# Design review: a minibinder against WfgD

The binder covers a surface of WfgD, a glucosyltransferase from Hyphomicrobium, that runs from a nonpolar helical patch rimmed with arginines to a basic stretch of strands and neighboring loops. All structures and binding outcomes here come from computed models of the interface, not from measurement.

Target sequence: MSDNAYTVVIPAYNAARTLDEAIRSVLAQTVAASDILVIDDGSTDDTADIAARYGGTVRVIRQGNAGAAAATTVGFRNVSAPFVAGLDADDIWLPEKAERQLERFARGPHVDGLFCRGRRFKHGDDDRSSGAVSEGLSRSSMMLRTSAVAAIGPVNDPGGARGRGEMIDWLQRGRELGLMFETLPEVLWLRRIIPGSLSYGYNTMADRGYLDVVRASLERRRARST

Starting binder sequence: MSKPVKEFNKIYKELIKFLEEKFSKNIPIIKYFKIDFYEALDDAEDEIEYRGLDGKKEEIFDNFTKEYIDILKEFWKIKKDAPK

Backbone model:
């Protein structure tokens, strides 16, 4: 296995509308993935069948519905490549994402994980080049050394409102271990927006999961000080 | 920029200044919270457009932003008591 080999973890739940394009975006990378792990989180639509039709480097692991954090953890535990990347089942990588992140790792042996910027697009739109750029942390933006993923351990759901709190908690635990993370300035992935399916309508609630992450971090710090 | 969004930014800046003085540098989670707030506003704007709710946009954004302000105030309480 080459020292540039990477595995892509795709947690998927009822993603039949978008999963095919997500997988194709990984297969279209300028540096090929060694394998693609689709973790089917108990889907009731054609999600698992769509993934299974690819064969070859695309593998499907099925589980009962346990949520994105649990599915991501299963994917991370099944990686043998030196690098691990993530991709949400409704998102798209741009062709150079893996190449750019691998190039940065080659220049930075002490860098443990890399992120990048993403651009929004609306599902069904032909124009994918003019949407707002996101700097937020996401499974779709990341690539880490597998040794770093192993050191952090499982992705937990720290509680609170739905959102990206589990990835923020996970990365904060990595920082507490002294792991070094960096965000590349390039836009290397596309964030899909499916209007009418979001919980952010006019009655959205703020994601309080950040409070739980901060409280958990402080409890860990306090325990080390005593 | 709406009045609540200006208030959010003011409180965020004060919190970052406090943290830099107390801890020598800001805590990364709070930076991601601000990024997430603005991404959530973008998501809400797309949903408002989809549902034809432009006439209620200001009310929806103001209420949503006030919830984020409440979370910032809770960050302030937690960090005030945190060990160095």
């Amino acid at each position: 296995m080459s020292d540039n080999a990477y595995t892509v973890v795709i947690p998927a739940y009822n993603a039949a509308r978008t999963l095919d394009e997500a997988i194709r975006s990984v297969l279209a990378q300028t540096v090929a993935a060694s394998d693609i792990l689709v973790i089917d989180d108990g889907s009731t639509d054609d999600t698992a069948d769509i993934a299974a039709r690819y064969g070859g480097t695309v593998r499907v692991i099925r589980q009962g519905n346990a949520g994105a954090a649990a599915a991501t953890t299963v994917g991370f535990r099944n990686v043998s490549a030196p690098f691990v990347a993530g991709l949400d089942a409704d998102d798209i990588w741009l062709p150079e994402k893996a190449e750019r992140q691998l190039e940065r790792f080659a220049r930075g042996p002490h860098v443990d994980g890399l992120f990048c910027r993403g651009r929004r697009f609306k599902h069904g739109d032909d124009d994918r080049s003019s949407g707002a750029v996101s700097e937020g942390l996401s499974r779709s933006s990341m690539m880490l050394r597998t040794s770093a993923v192993a050191a952090i351990g499982p992705v937990n759901d720290p509680g609170g409102a739905r959102g990206r709190g589990e990835m923020i908690d996970w990365l904060q635990r990595g920082r507490e271990l002294g792991l070094m993370f960096e965000t590349l300035p390039e836009v290397l992935w596309l964030r899909r927006i499916i209007p009418g399916s979001l919980s952010y309508g006019y009655n959205t609630m703020a994601d309080r999961g950040y409070l739980d992450v901060v409280r958990a971090s402080l409890e860990r710090r306090r325990a080390r000080s005593t | 920029m709406s009045k609540p969004v200006k208030e959010f930014n003011k409180i965020y800046k004060e919190l970052i200044k406090f943290l830099e003085e107390k801890f020598s540098k800001n805590i990364p989670i709070i930076k991601y919270f601000k990024i997430d707030f603005y991404e959530a506003l973008d998501d809400a704007e797309d949903e408002i457009e989809y549902r034809g709710l432009d006439g209620k946009k200001e009310e929806i954004f103001d209420n949503f932003t006030k919830e984020y302000i409440d979370i910032l105030k809770e960050f302030w309480k937690i960090k005030k008591d945190a060990p160095k």

The binder has 84 residues, so every residue numbered above 100 belongs to the target. Its second helix spans the site, while its third lies against the target helix bearing Tyr210 and Val214. Each design is compared with the template, meaning the best design so far.

## The second helix and its neighbors

The first design changes asparagine 26 to glutamate and is predicted to outperform the starting template. Asn26 has no steady target contact, whereas Glu26 hydrogen-bonds to Ser217, rests against Leu218 and forms a salt bridge with Arg221. Extra reach and negative charge probably suit this basic rim. Nearby binder residues 22, 23 and 25 also gain contacts, and the edit is carried forward.

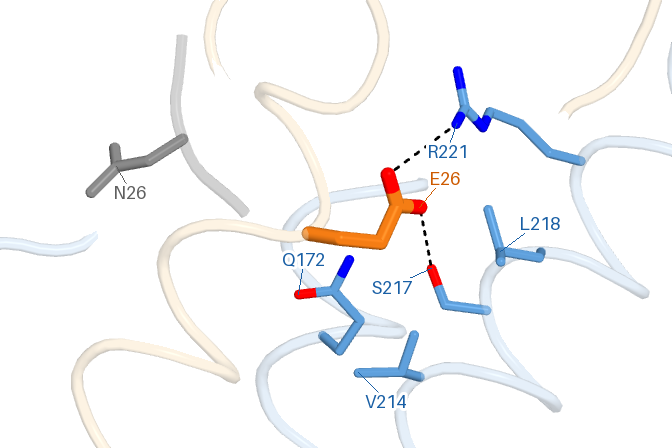
Asparagine 26 to glutamate near Ser217, Leu218 and Arg221, with the old side chain gray, the new one orange and target residues blue. The close-ups each come from a single predicted structure, whose polar contacts are dashed; the discussion ignores those that don't recur across predictions.

When introduced into this template, tyrosine 32 to asparagine severely impairs predicted binding. Tyr32 lies against target Leu137 and Ile168, and the variant cannot be placed reliably. This template may depend on the ring to cover those nonpolar side chains.

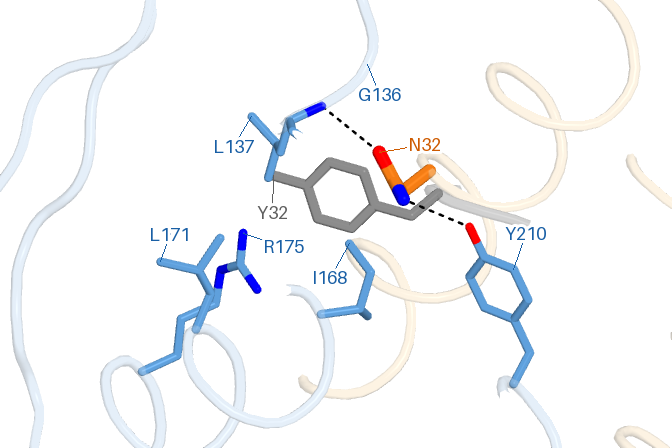
Tyrosine 32 to asparagine, with target Leu137, Ile168 and Tyr210.

For the binder carrying glutamate 39 to proline and phenylalanine 64 to aspartate, modelled association is strongly disfavored relative to the template. Glu39 hydrogen-bonds to the target loop from Ser134 to Gly136 and pairs with Arg191, while Phe64, on the third helix, touches Met205. No dependable arrangement emerges for the variant. Proline may distort the helix and aspartate is a poor substitute for a nonpolar ring, so either could be responsible.

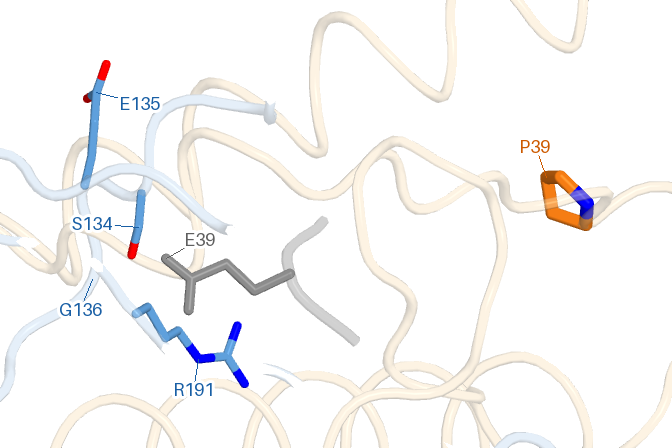
Glutamate 39 to proline, overlaid on the template's pose beside target Ser134, Glu135, Gly136 and Arg191.

With glutamate 26 to tyrosine and isoleucine 29 to tryptophan, the binder is predicted to fall far short of the template. Glu26 pairs with target Arg221, and Ile29 fits among Ile168, Gln172, Val213 and Val214. The variant's position is uncertain, but crowding by one or both large rings is a plausible cause.

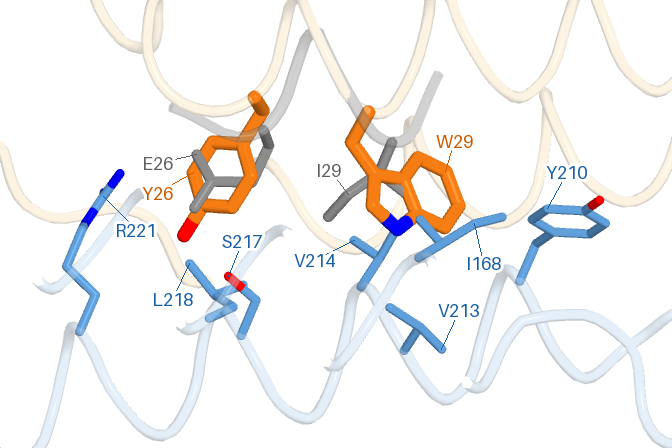
Glutamate 26 to tyrosine and isoleucine 29 to tryptophan, with target Ile168, Val214, Ser217 and Arg221.

## The rim around target Arg175 and Arg221

Introduced together, lysine 25 to aspartate and proline 28 to phenylalanine improve predicted binding. Lys25 offers only a backbone hydrogen bond to target Gln172. Asp25 bonds to that residue and pairs with Arg175 and Arg224, despite the nearby negative charge of Glu176. Phe28 keeps proline's contact with Arg175 and adds Leu171. Charge matching and nonpolar coverage may both contribute, and both edits enter the template.

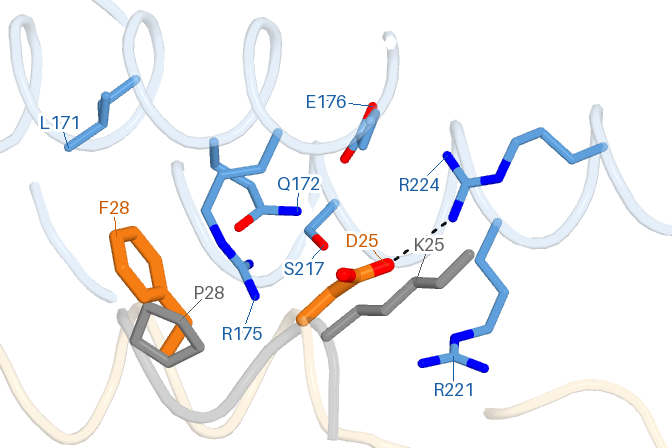
Lysine 25 to aspartate and proline 28 to phenylalanine, with target Leu171, Gln172, Arg175 and Arg224.

For the design with phenylalanine 28 to glutamate and alanine 82 to phenylalanine, computed association is less favorable than the template's. Glu28 still touches target Arg175 but forms no salt bridge and gives up Leu171. Phe82 makes a new contact with Leu218, which binder Ile78 loses. The cost could lie in placing charge beside a nonpolar patch or in rearranging the binder's tail.

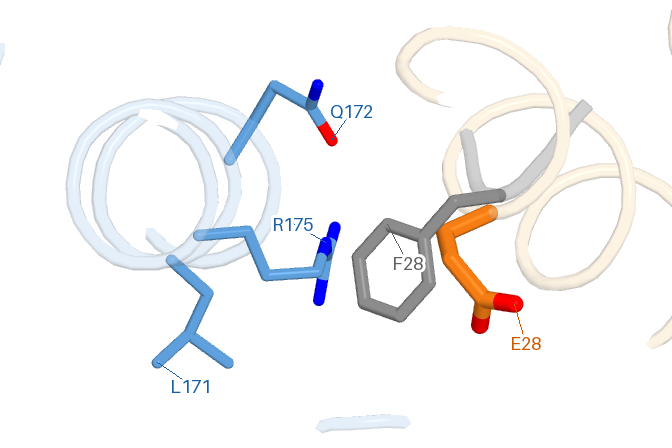
Phenylalanine 28 to glutamate, with target Leu171, Gln172 and Arg175.

Changing lysine 22 to glutamate gives a binder expected to perform like the template. This first-helix position loses its backbone hydrogen bond to target Arg221, and the new acid finds no partner, while binder Phe28 gains contacts. Negative charge near the rim is apparently not enough by itself, and Lys22 stays.

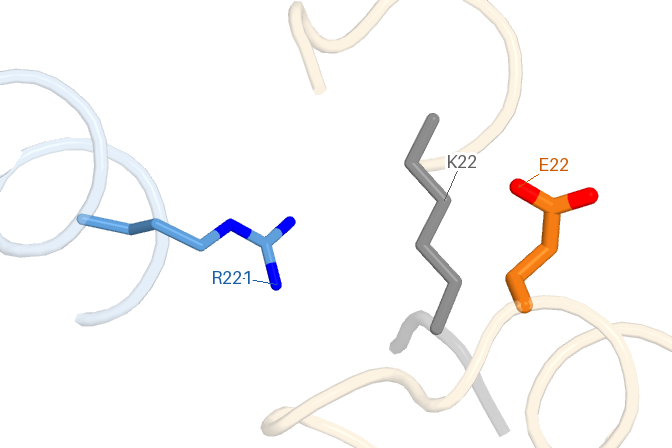
Lysine 22 to glutamate, with target Arg221.

In combination, glutamate 26 to glutamine and phenylalanine 28 to valine leave predicted binding about the same. Gln26 retains target Ser217 and Leu218 without the Arg221 salt bridge, and Val28 retains Arg175 without Leu171. This suggests that neither the charge at 26 nor the ring at 28 is essential in this template, which remains unchanged.

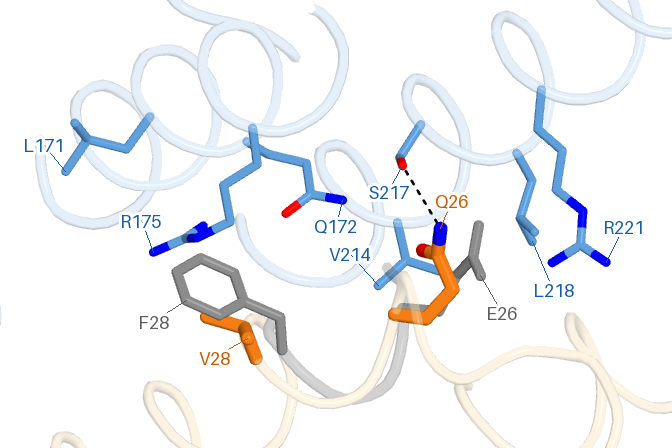
Glutamate 26 to glutamine and phenylalanine 28 to valine, with target Leu171, Arg175, Ser217 and Arg221.

## The patch around target Ile168

For the binder carrying tyrosine 32 to asparagine and phenylalanine 61 to leucine, modelled association is favored over the template. Asn32 keeps target Ile168 but loses Leu137, while binder Phe28 spreads onto Leu137, Ile168 and Gln172. Position 61 has no steady target contact before or after.

The same asparagine edit is very costly in the earlier design with Pro28, so Phe28 may now take over the tyrosine's role. Asp25 and Leu61 also differ from that design, however, so the cause is not isolated. Both edits are kept.

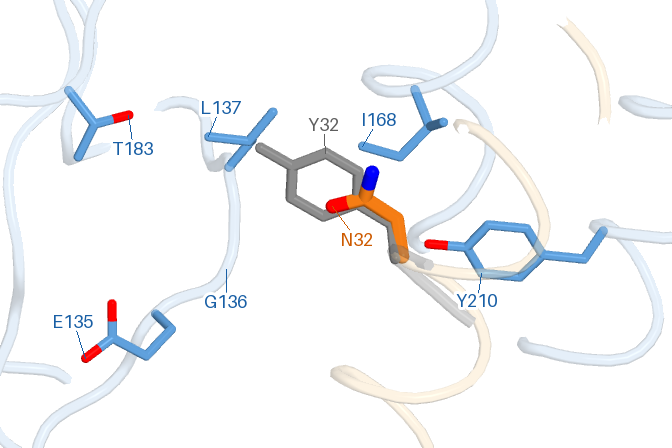
Tyrosine 32 to asparagine, with target Gly136, Leu137, Ile168 and Tyr210.

## Along the target helix from Tyr210 to Arg222

With proline 83 to valine, the binder is predicted to match the template. Pro83 touches target Arg221 and Arg222, whereas Val83 has no lasting partner, and binder Ile78 and Ala82 shift their contacts. The tail seems adaptable, and the edit is not retained.

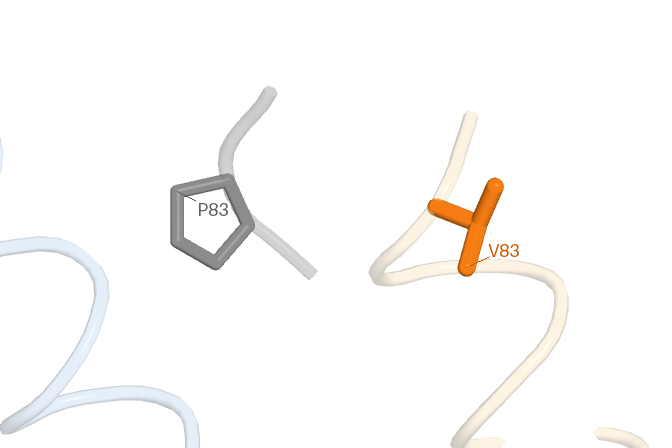
Proline 83 to valine, with the earlier binder overlaid on the new pose and no target residue near enough to draw.

Introducing lysine 10 to glutamate and glutamate 26 to alanine impairs computed binding. Neither residue at position 10 engages the target, while Ala26 loses Ser217, Leu218 and Arg221. Given the tolerance of glutamine, position 26 probably needs reach and hydrogen bonding, although an indirect effect of Glu10 cannot be excluded.

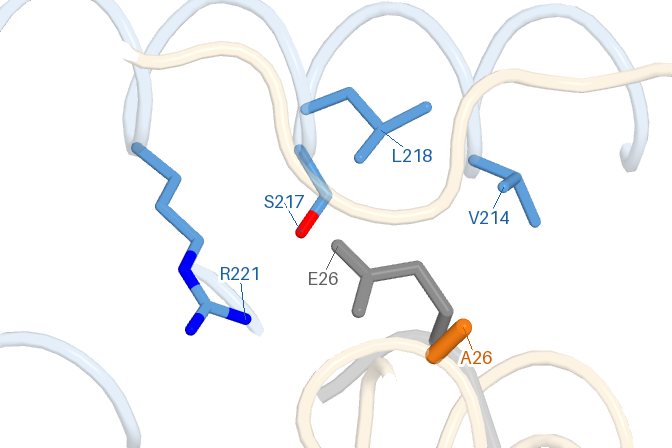
Glutamate 26 to alanine, with target Ser217, Leu218 and Arg221.

For the design with aspartate 36 to proline and isoleucine 78 to alanine, predicted association is disfavored relative to the template. Asp36 forms a salt bridge with target Arg164 and a hydrogen bond to Tyr210, whereas Pro36 merely rests against Tyr210. Ala78 only grazes Val214 and Leu218, which isoleucine covers. Lost polar bonds, helix strain and thinner packing could all contribute.

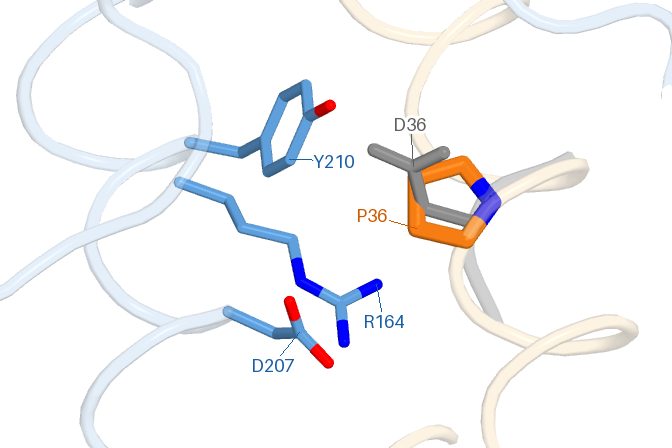
Aspartate 36 to proline, with target Arg164, Asp207 and Tyr210.

The design combining phenylalanine 75 to leucine and lysine 79 to leucine is predicted to outperform the template. Leu75 preserves the ring's contacts with target Tyr210, Leu211 and Val214. Lys79 has no steady partner, but Leu79 settles against Val214 and Leu218. The broader nonpolar face is a likely explanation, though neither edit is tested alone. Both are carried forward.

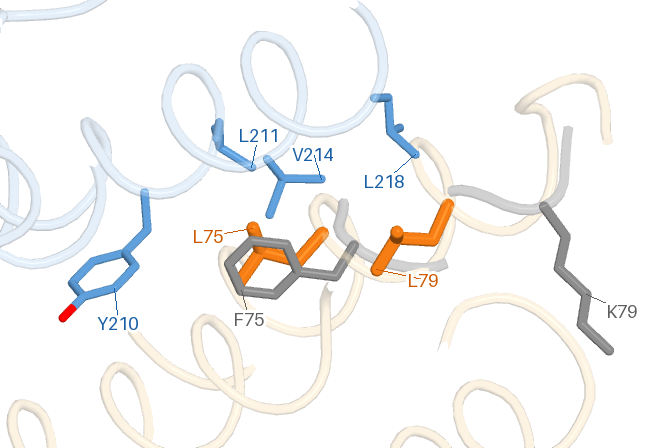
Phenylalanine 75 to leucine and lysine 79 to leucine, with target Tyr210, Leu211, Val214 and Leu218.

## Where the target helices meet

When made together, phenylalanine 28 to leucine and tyrosine 50 to arginine weaken modelled binding. Phe28 spans target Leu137, Ile168, Leu171, Gln172 and Arg175, while Leu28 reaches only Arg175. Position 50 touches Pro195 either way. The ring at 28 may matter more once Tyr32 is gone, which would fit the earlier tolerance of valine, but Arg50 also brings positive charge toward a basic region.

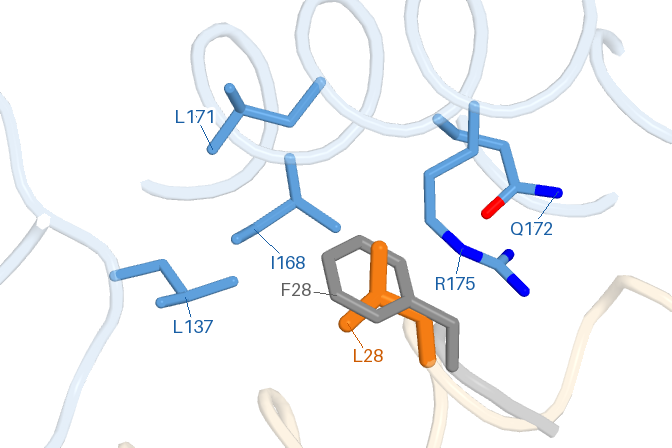
Phenylalanine 28 to leucine, with target Leu137, Ile168, Leu171 and Arg175.

For the binder carrying lysine 22 to glycine and isoleucine 29 to valine, expected association is on par with the template. Gly22 makes a backbone hydrogen bond to target Arg221, which Lys22 only brushes here. Val29 loses Val214 but keeps Ile168, Gln172, Tyr210 and Val213, so a smaller branched side chain appears adequate. Neither edit is adopted.

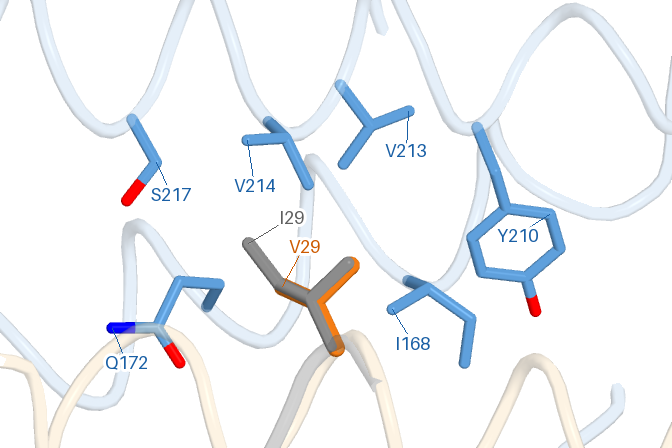
Isoleucine 29 to valine, with target Ile168, Gln172, Tyr210, Val213 and Val214.

## The whole interface

The best design overall carries Asp25, Glu26, Phe28, Asn32, Leu61, Leu75 and Leu79, and is predicted to bind far better than the starting binder.

Its sequence: MSKPVKEFNKIYKELIKFLEEKFSDEIFIIKNFKIDFYEALDDAEDEIEYRGLDGKKEEILDNFTKEYIDILKELWKILKDAPK

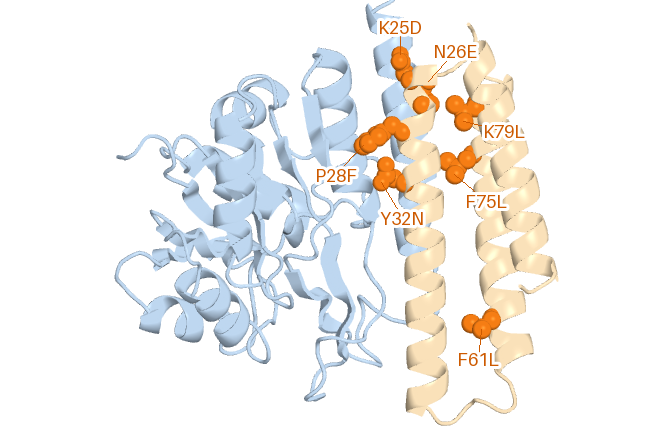
The final complex, with the target pale blue, the binder pale orange and side chains that differ from the start as orange spheres.

The predictions favor a nonpolar center, with isoleucine or valine at binder position 29, leucines at 75 and 79 against target Val214 and its neighbors, and an aromatic ring at 28 or 32 covering Leu137 and Ile168. At the rim, they favor aspartate at 25 and a long hydrogen-bonding side chain at 26 that reaches Ser217. The best model also pairs binder Asp36 with Arg164, and the acids at 39, 43, 46 and 49 with the patch formed by Arg120, Lys122 and Arg191, although the last three acids are never varied.

The predictions argue against prolines at 36 or 39, bulky rings at 26 and 29 together, alanine at 26 or 78, acids at 28 or 64, and leaving both 28 and 32 without a ring. Most of these warnings rest on paired edits, and as position 32 shows, a side chain's modelled value can change with the rest of the binder.